# Mutating a nanobody against a DUF465 protein

The target was a small protein containing a DUF465 domain. The site lay almost entirely on helices, combining a charged stretch rich in arginine and glutamate with hydrophobic residues toward the C-terminus.

Target sequence: MSFSPRMEETEVLRVKLEMLRREHRDLDEAIQALDARGTGDMLMIRRLKKQKLMLKDQIAAIADRILPDIIA

Starting nanobody (VHH): QVQLVESGGRLVQTGGSLRLSCAASGDTSGVDIMGWFRQAPGKEREFVAAILLEVDLTYYADSVAGRFTISRDNAKNTVALQMNSLKPEDTAIYYCAAFDIRPGHPIKDYWGQGTQVTVSS

Backbone model:
Amino acid sequence: MSFSPRMEETEVLRVKLEMLRREHRDLDEAIQALDARGTGDMLMIRRLKKQKLMLKDQIAAIADRILPDIIA
Amino acid sequence: QVQLVESGGRLVQTGGSLRLSCAASGDTSGVDIMGWFRQAPGKEREFVAAILLEVDLTYYADSVAGRFTISRDNAKNTVALQMNSLKPEDTAIYYCAAFDIRPGHPIKDYWGQGTQVTVSS
Repeated sequence: MSFSPRMEETEVLRVKLEMLRREHRDLDEAIQALDARGTGDMLMIRRLKKQKLMLKDQIAAIADRILPDIIA
Repeated sequence: QVQLVESGGRLVQTGGSLRLSCAASGDTSGVDIMGWFRQAPGKEREFVAAILLEVDLTYYADSVAGRFTISRDNAKNTVALQMNSLKPEDTAIYYCAAFDIRPGHPIKDYWGQGTQVTVSS
């Protein structure tokens, strides 16, 4: 990740959104891989799904700040 | 470059339902958001619905919330707009749009040719 001292607020939010989307994707892939292994990992899978939901909430908050520029 | 093709627009009765589809092709790797806009005769184009890809987070204009549903099919690069409880006020040309909002780049937008939806009383 690279930052510029002249980066606009919207651009900072877009960087943060992309980082969170990558984390969500990585977590989703981890959950799918563990789920394929079977029932021995159920507690861990449930904890990871909770983390994935928290990431989705964070993504929603950032996206709400960006979407007015696109929609308008 | 992204090409968008809408389908499904037609004449329906008030209270009816209709499903629009939008297929995206070309270099879609940077597309972050897809959505629907509409333009009625003599009015400005207005936002209808959007979906943030990867996490299926959806947004709706107040005028369609609760009646319209946007969804996607990752396997086919297709988004759909399910329109229920249609009103004459929903009559418009419906446009599919795709947006690339990657950091460090200007926002890029791509637009389809539109599909006509007509709701009769």

Residues are numbered sequentially along each chain, not by an antibody scheme, and belong to the nanobody unless marked as the target's. All structures were predicted, and each mutation's effect was inferred from the modelled interface rather than measured. Each design was built on the baseline, the best sequence up to that point.

1. I101H, in CDR3, was predicted to be damaging. The isoleucine had packed against target I70 and made a backbone hydrogen bond to target R14. Histidine kept both and also leaned on that arginine, while I33 reached target I70. However, R102 and H105 lost their backbone bonds to target R14, suggesting that the ring disturbed the loop's fit.

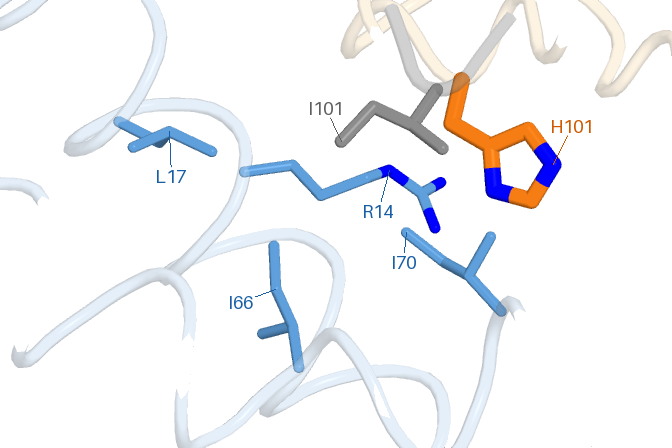
I101H beside target R14, L17 and I70, with the old side chain in gray, the new one in orange and target residues in blue. Each close-up shows one of several predicted models, with close polar atoms joined by dashes; some don't hold up in repeat predictions, and the text doesn't count them.

2. E54D/I101D/P103N was expected to be a much weaker binder, and could not be placed reliably on the target. The mutations shortened the CDR2 acid paired with target R25, put a charge where I101 had met target I70, and removed a proline resting on target R14, V15 and E18. Any of these could have been responsible.

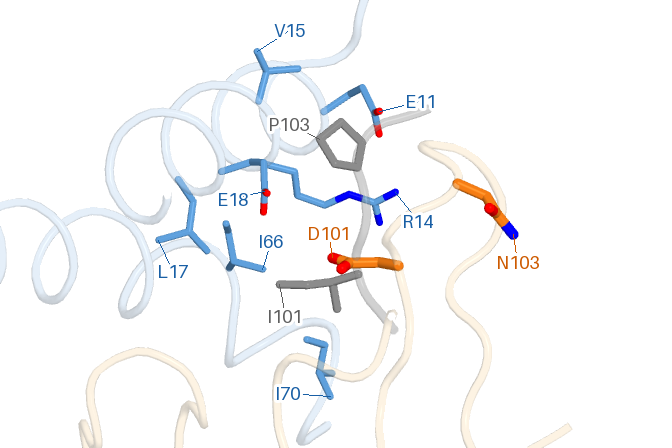
I101D and P103N overlaid on the earlier pose, near target R14, V15, E18 and I70.

3. Y59K, in CDR2, was predicted to be tolerated, with little change either way. Tyrosine had hydrogen-bonded to target D64 and packed against target L67. Lysine only grazed them, forming no salt bridge, and I33 also lost touch with target L67. These contacts seemed dispensable, but with no gain the tyrosine stayed.

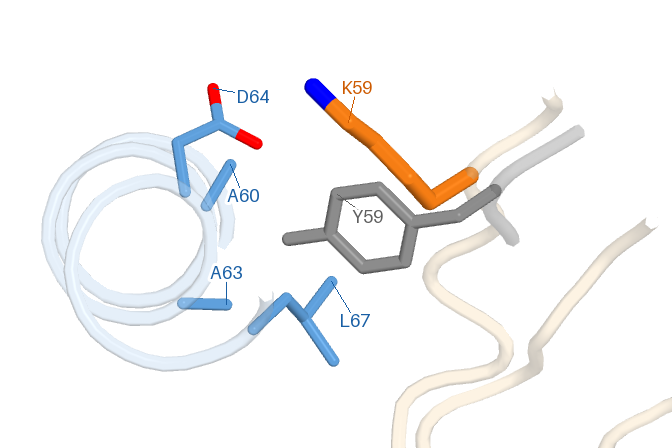
Y59K next to target D64 and L67.

4. For L57T/Y59T/G104N, the prediction was severely damaging. No dependable pose emerged. Small, polar threonines replaced the CDR2 residues covering target I59, A60 and L67, and asparagine replaced a CDR3 glycine whose backbone bonded to target E11. Lost hydrophobic cover was a plausible, though unseparated, cause.

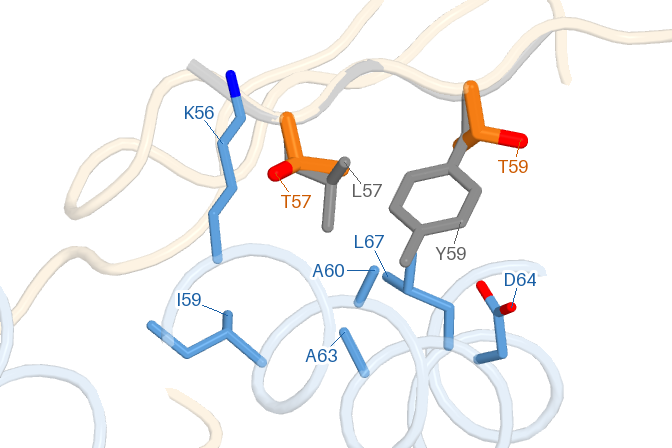
L57T and Y59T superimposed on the earlier pose, facing target I59, A60, D64 and L67.

5. V55Q/F99K/G104Y/H105Q was expected to be a stronger binder and became the baseline. In CDR2, Q55 kept valine's contacts with target H24, K56 and I59 and added hydrogen bonds to target R21 and H24, while L52 settled against target R21. In CDR3, phenylalanine had simply packed on target I70; K99 packed on target I70 and I71 and also bonded to the former's backbone, a pairing that suits lysine's hydrocarbon stem and amine tip. Y104 added packing on target M7 and V15, and positions 104 and 105 kept their backbone bonds to target E11 and R14. The credit belonged to the group.

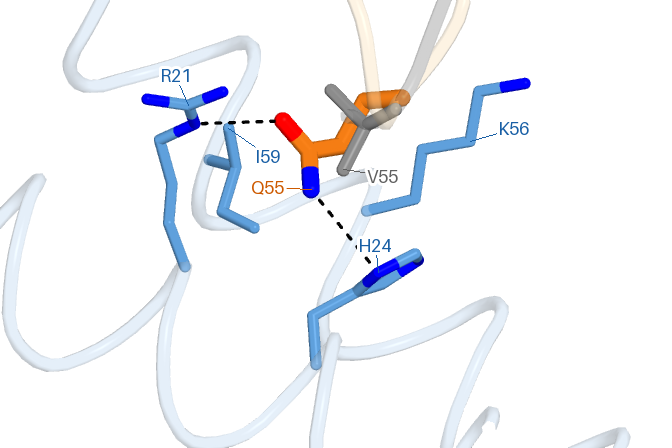
V55Q among target R21, H24, K56 and I59.

6. R102Q alone was predicted to be highly damaging, leaving the nanobody without a trustworthy pose. This CDR3 arginine had contacted target R14 through its backbone, which glutamine could do equally well. The contacts did not explain the drop.

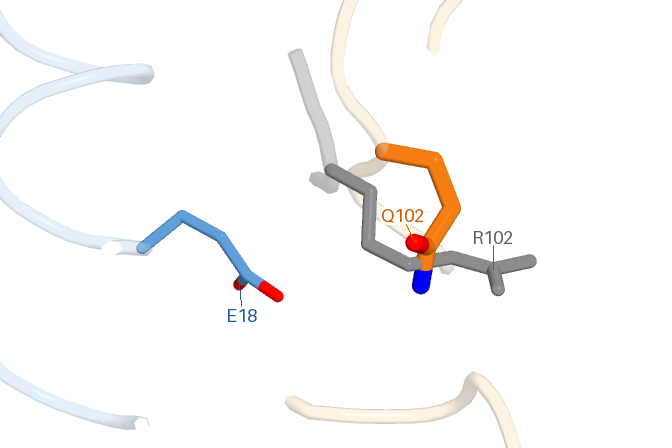
R102Q laid onto the earlier pose, near target E18.

7. L52N, in CDR2, gave what was expected to be a far weaker binder. Leucine had packed against target R21, whereas asparagine made no lasting contact. That arginine also lost its salt bridge with E54 and its hydrogen bond with Q55. Leucine may have supported its long stem, positioning the charged end for those partners.

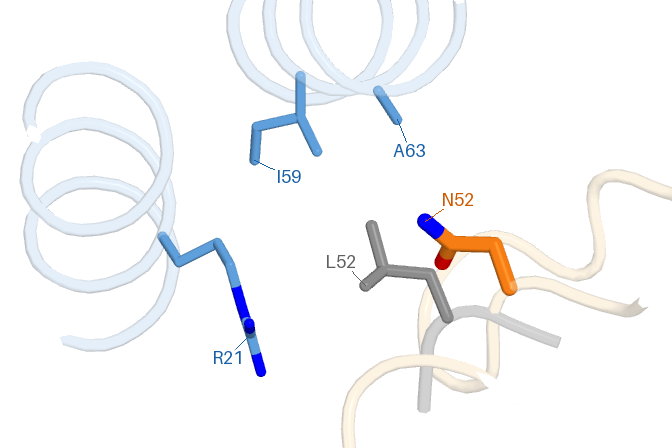
L52N with target R21, I59 and A63.

8. L53D/Q55D/I107E was predicted to be very damaging. Position 53 remained at the fringe of target R21, while D55 formed a salt bridge with it and E107, in CDR3, added one to target R14. But position 55 gave up its contacts with target H24, K56 and I59, L57 left target K56, and I101 and R102 lost their backbone bonds to target R14. The new charge pairs apparently could not make up for the lost fit.

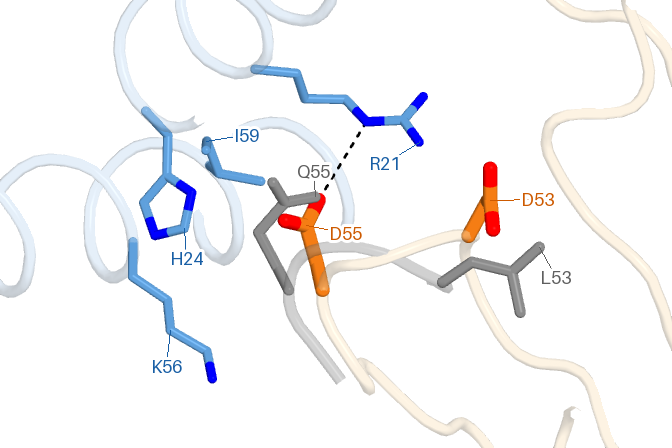
Q55D and L53D near target R21, H24, K56 and I59.

9. With L52Q/E54W/K99Y/Y104M, the nanobody was expected to be a weaker binder. Q52 only brushed target R21, and W54 traded salt bridges with target R21 and R25 for packing on target R21, H24 and I59. Y99 kept lysine's packing but not its bond to the target I70 backbone, and M104 lost tyrosine's packing on target M7 and V15. D32 and Q55 also shed contacts with target R21, so the losses were too widespread to blame on one mutation.

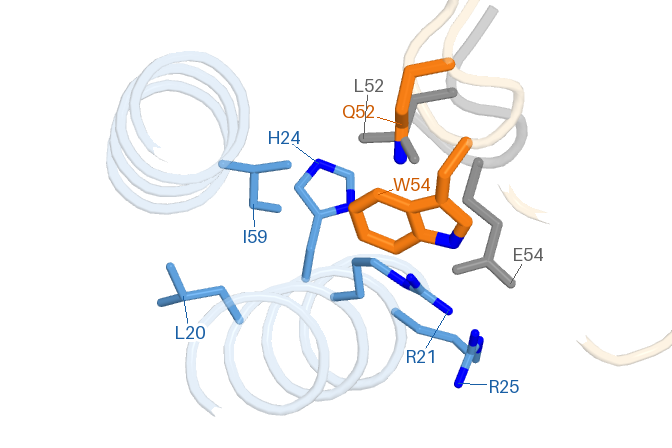
E54W and L52Q beside target R21, H24, R25 and I59.

10. K99F, a return to the starting residue, was predicted to be strongly damaging. No convincing pose was found. Phenylalanine cannot supply lysine's side-chain hydrogen bond to the target I70 backbone, which may have mattered. Still, the starting nanobody had docked with F99, so the effect seemed to depend on the surrounding sequence.

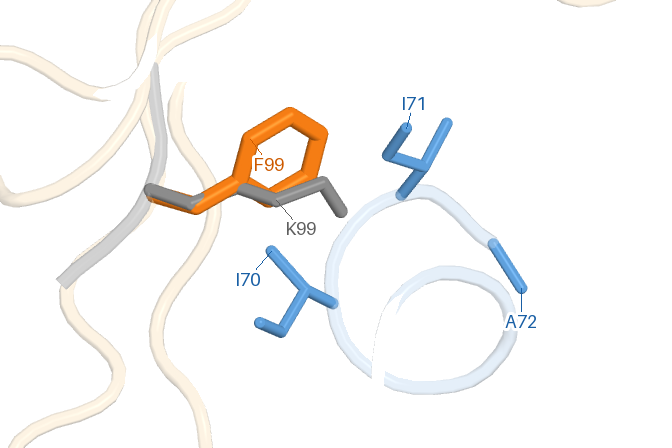
K99F overlaid on the earlier pose, by target I70, I71 and A72.

11. A much weaker binder was expected from L53V/Y59V/P103Y, whose placement was uncertain. L53 had hardly met the target, and Y59's contacts with target D64 and L67 had looked expendable in design 3. That cast suspicion on swapping the compact proline against target R14, V15 and E18 for a bulky tyrosine, although this mutation was not tested alone.

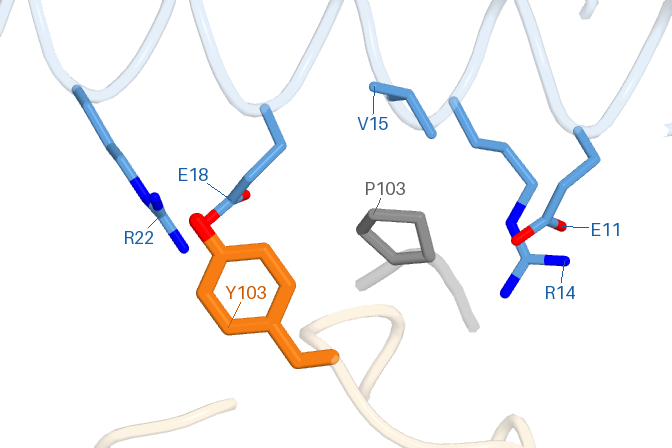
P103Y superimposed on the earlier pose, facing target R14, V15 and E18.

12. D32E/L52E/R102Q was predicted to be severely damaging and yielded no reliable complex. It lengthened a CDR1 acid that paired with target R21 but also lay near the like-charged target E18, and replaced the leucine against that arginine with another acid. Since R102Q alone had caused a large drop on this baseline, the acids' share was unclear.

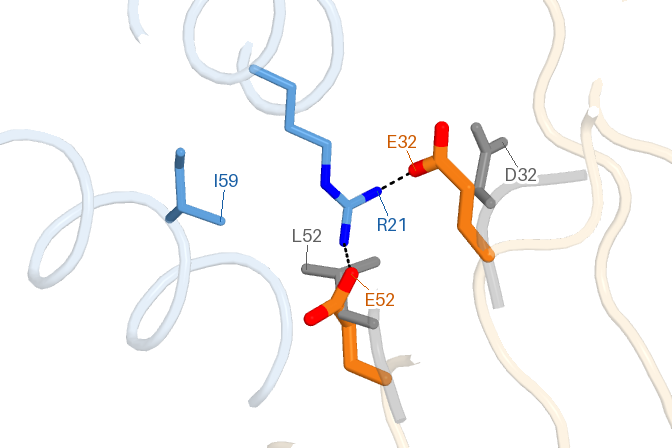
D32E and L52E with target R21 and I59.

13. L52Q/L53N/K99D/P103E was expected to be a far weaker binder. Its position on the target was unresolved. Two CDR2 leucines near target R21 became polar, the lysine bonding to the target I70 backbone became an acid, and another acid replaced the proline beside target E18. Both lost packing and charge repulsion were possible causes.

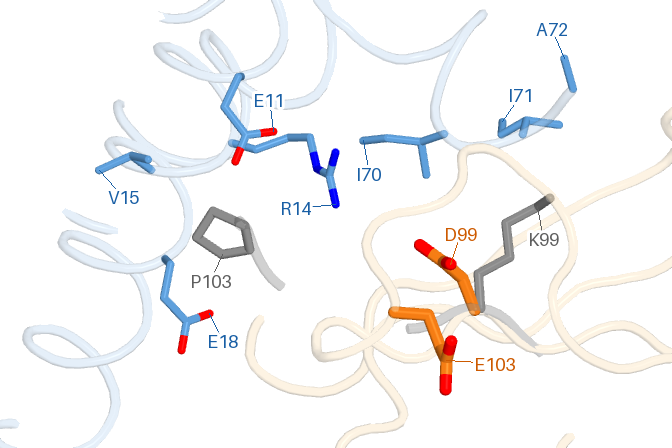
K99D and P103E laid onto the earlier pose, near target R14, V15, E18, I70 and I71.

14. The charge reversal R102D was predicted to be highly damaging. The nanobody moved to a different pose, in which this residue's backbone bonded to target R65 instead of target R14. An acid may have been unwelcome near target E18, though that would not explain the result for neutral glutamine in design 6.

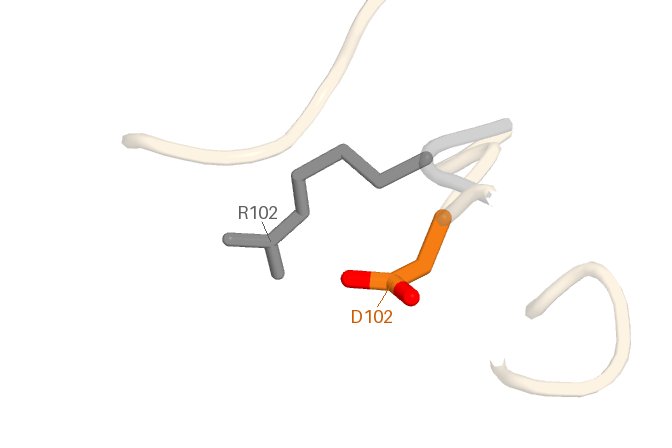
R102D with the old nanobody laid onto the new pose, where no target residue is close enough to be drawn.

15. Q55V/K99F/Y104G/Q105R was expected to be a weaker binder. It restored three starting residues, removing Q55's hydrogen bonds to target R21 and H24, K99's bond to the target I70 backbone, and Y104's packing on target M7 and V15. R105 kept the backbone bond to target R14. The drop was smaller than for K99F alone, another sign that these mutations did not simply add up.

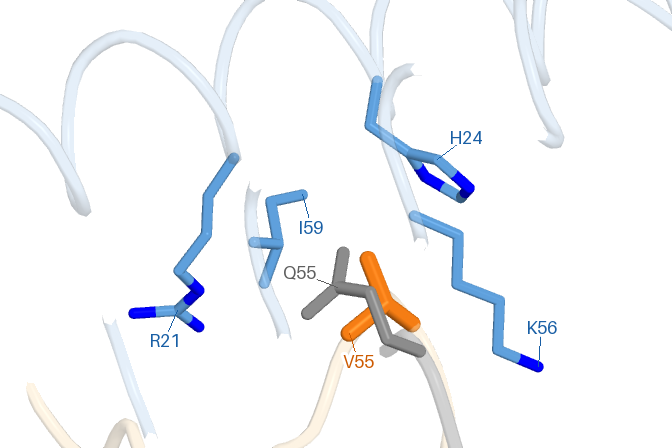
Q55V next to target R21, H24, K56 and I59.

16. I33M, in CDR1, was predicted to be advantageous and was carried forward. Both residues packed against target I70, so no new contact accounted for the gain. Methionine's longer, unbranched side chain may have fitted this hydrophobic surface more comfortably.

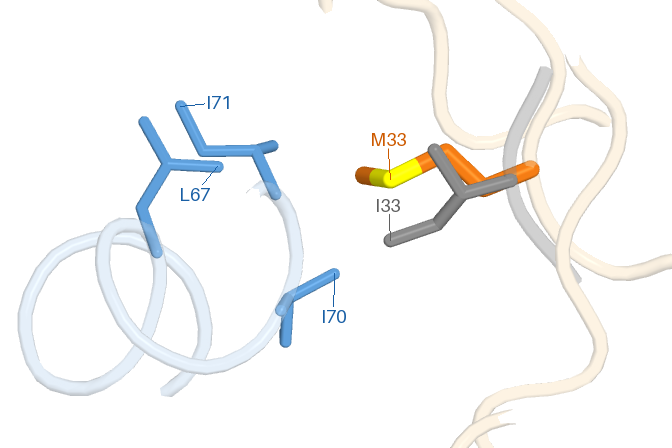
I33M beside target L67, I70 and I71.

17. Q55V/R102Q/D109S was expected to be a stronger binder and became the new baseline. V55 lost glutamine's side-chain hydrogen bonds but still packed on target H24 and I59 and kept its backbone bond to target K56. Q102 retained the backbone bond to target R14 and added a hydrogen bond to target E18. Position 109, in CDR3, had no lasting target contact before or after. R102Q had fared badly in design 6, so M33, V55 or S109 presumably changed its setting, but no single mutation could be credited.

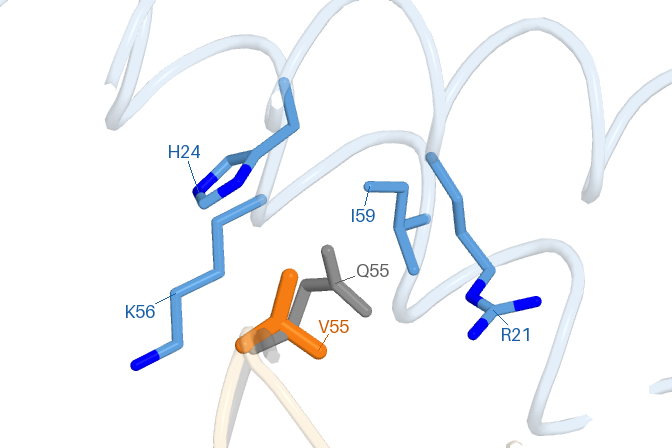
Q55V with target R21, H24, K56 and I59 around it.

18. D32H was predicted to be damaging. Histidine still packed on target R21, but offered a hydrogen bond where aspartate had made a salt bridge. Q102 also lost its bond to target E18. E54 gained a salt bridge to target R21 and I101 a backbone bond to target R14, yet these apparently did not replace what the acid had provided.

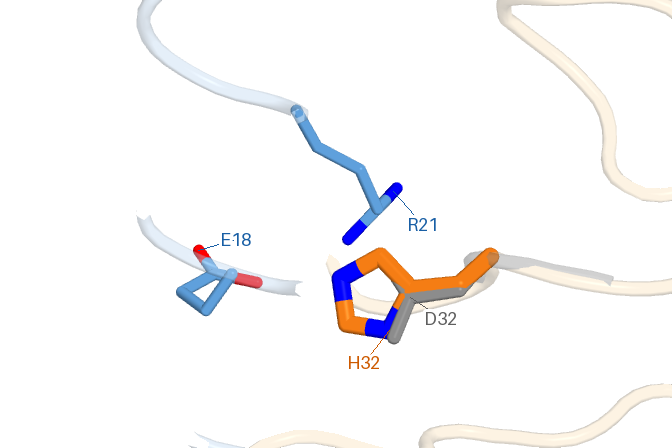
D32H near target E18 and R21.

The best sequence overall was design 17, which differed from the start by I33M/F99K/R102Q/G104Y/H105Q/D109S. It had a confidently modelled interface and was expected to be a much stronger binder than the starting nanobody.

Final nanobody: QVQLVESGGRLVQTGGSLRLSCAASGDTSGVDMMGWFRQAPGKEREFVAAILLEVDLTYYADSVAGRFTISRDNAKNTVALQMNSLKPEDTAIYYCAAKDIQPYQPIKSYWGQGTQVTVSS

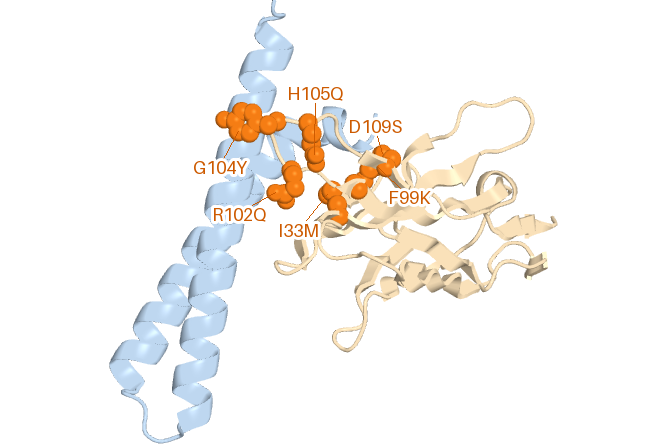
The final complex, with the target in pale blue, the nanobody in pale orange and side chains that differ from the start as orange spheres.

## What the predictions favored

At the target's C-terminal end, the predictions favored hydrophobic cover: M33, I101 and I107 on target I70, and framework F37 and F47 on target I71. The best design also used K99 to hydrogen-bond to the target I70 backbone. Methionine at 33 was the only gain traced to a single mutation.

Around target R21 and R25, they favored the acids D32 and E54 together with leucine at 52, where every design with a polar replacement did worse. V55 and L57 covered target I59. Position 55 could also hold glutamine, and position 59 tolerated lysine in place of tyrosine.

Along target E11 to E18, they favored a CDR3 that preserved backbone hydrogen bonds from positions 102, 104 and 105, with P103 and Y104 packing on target V15. Glutamine at 102 suited only the final sequence context.

The predictions argued against histidine at 32 or 101, aspartate at 102, and adding acids at the expense of packing and backbone bonds. Designs that replaced P103 also fared badly, though always with other mutations present.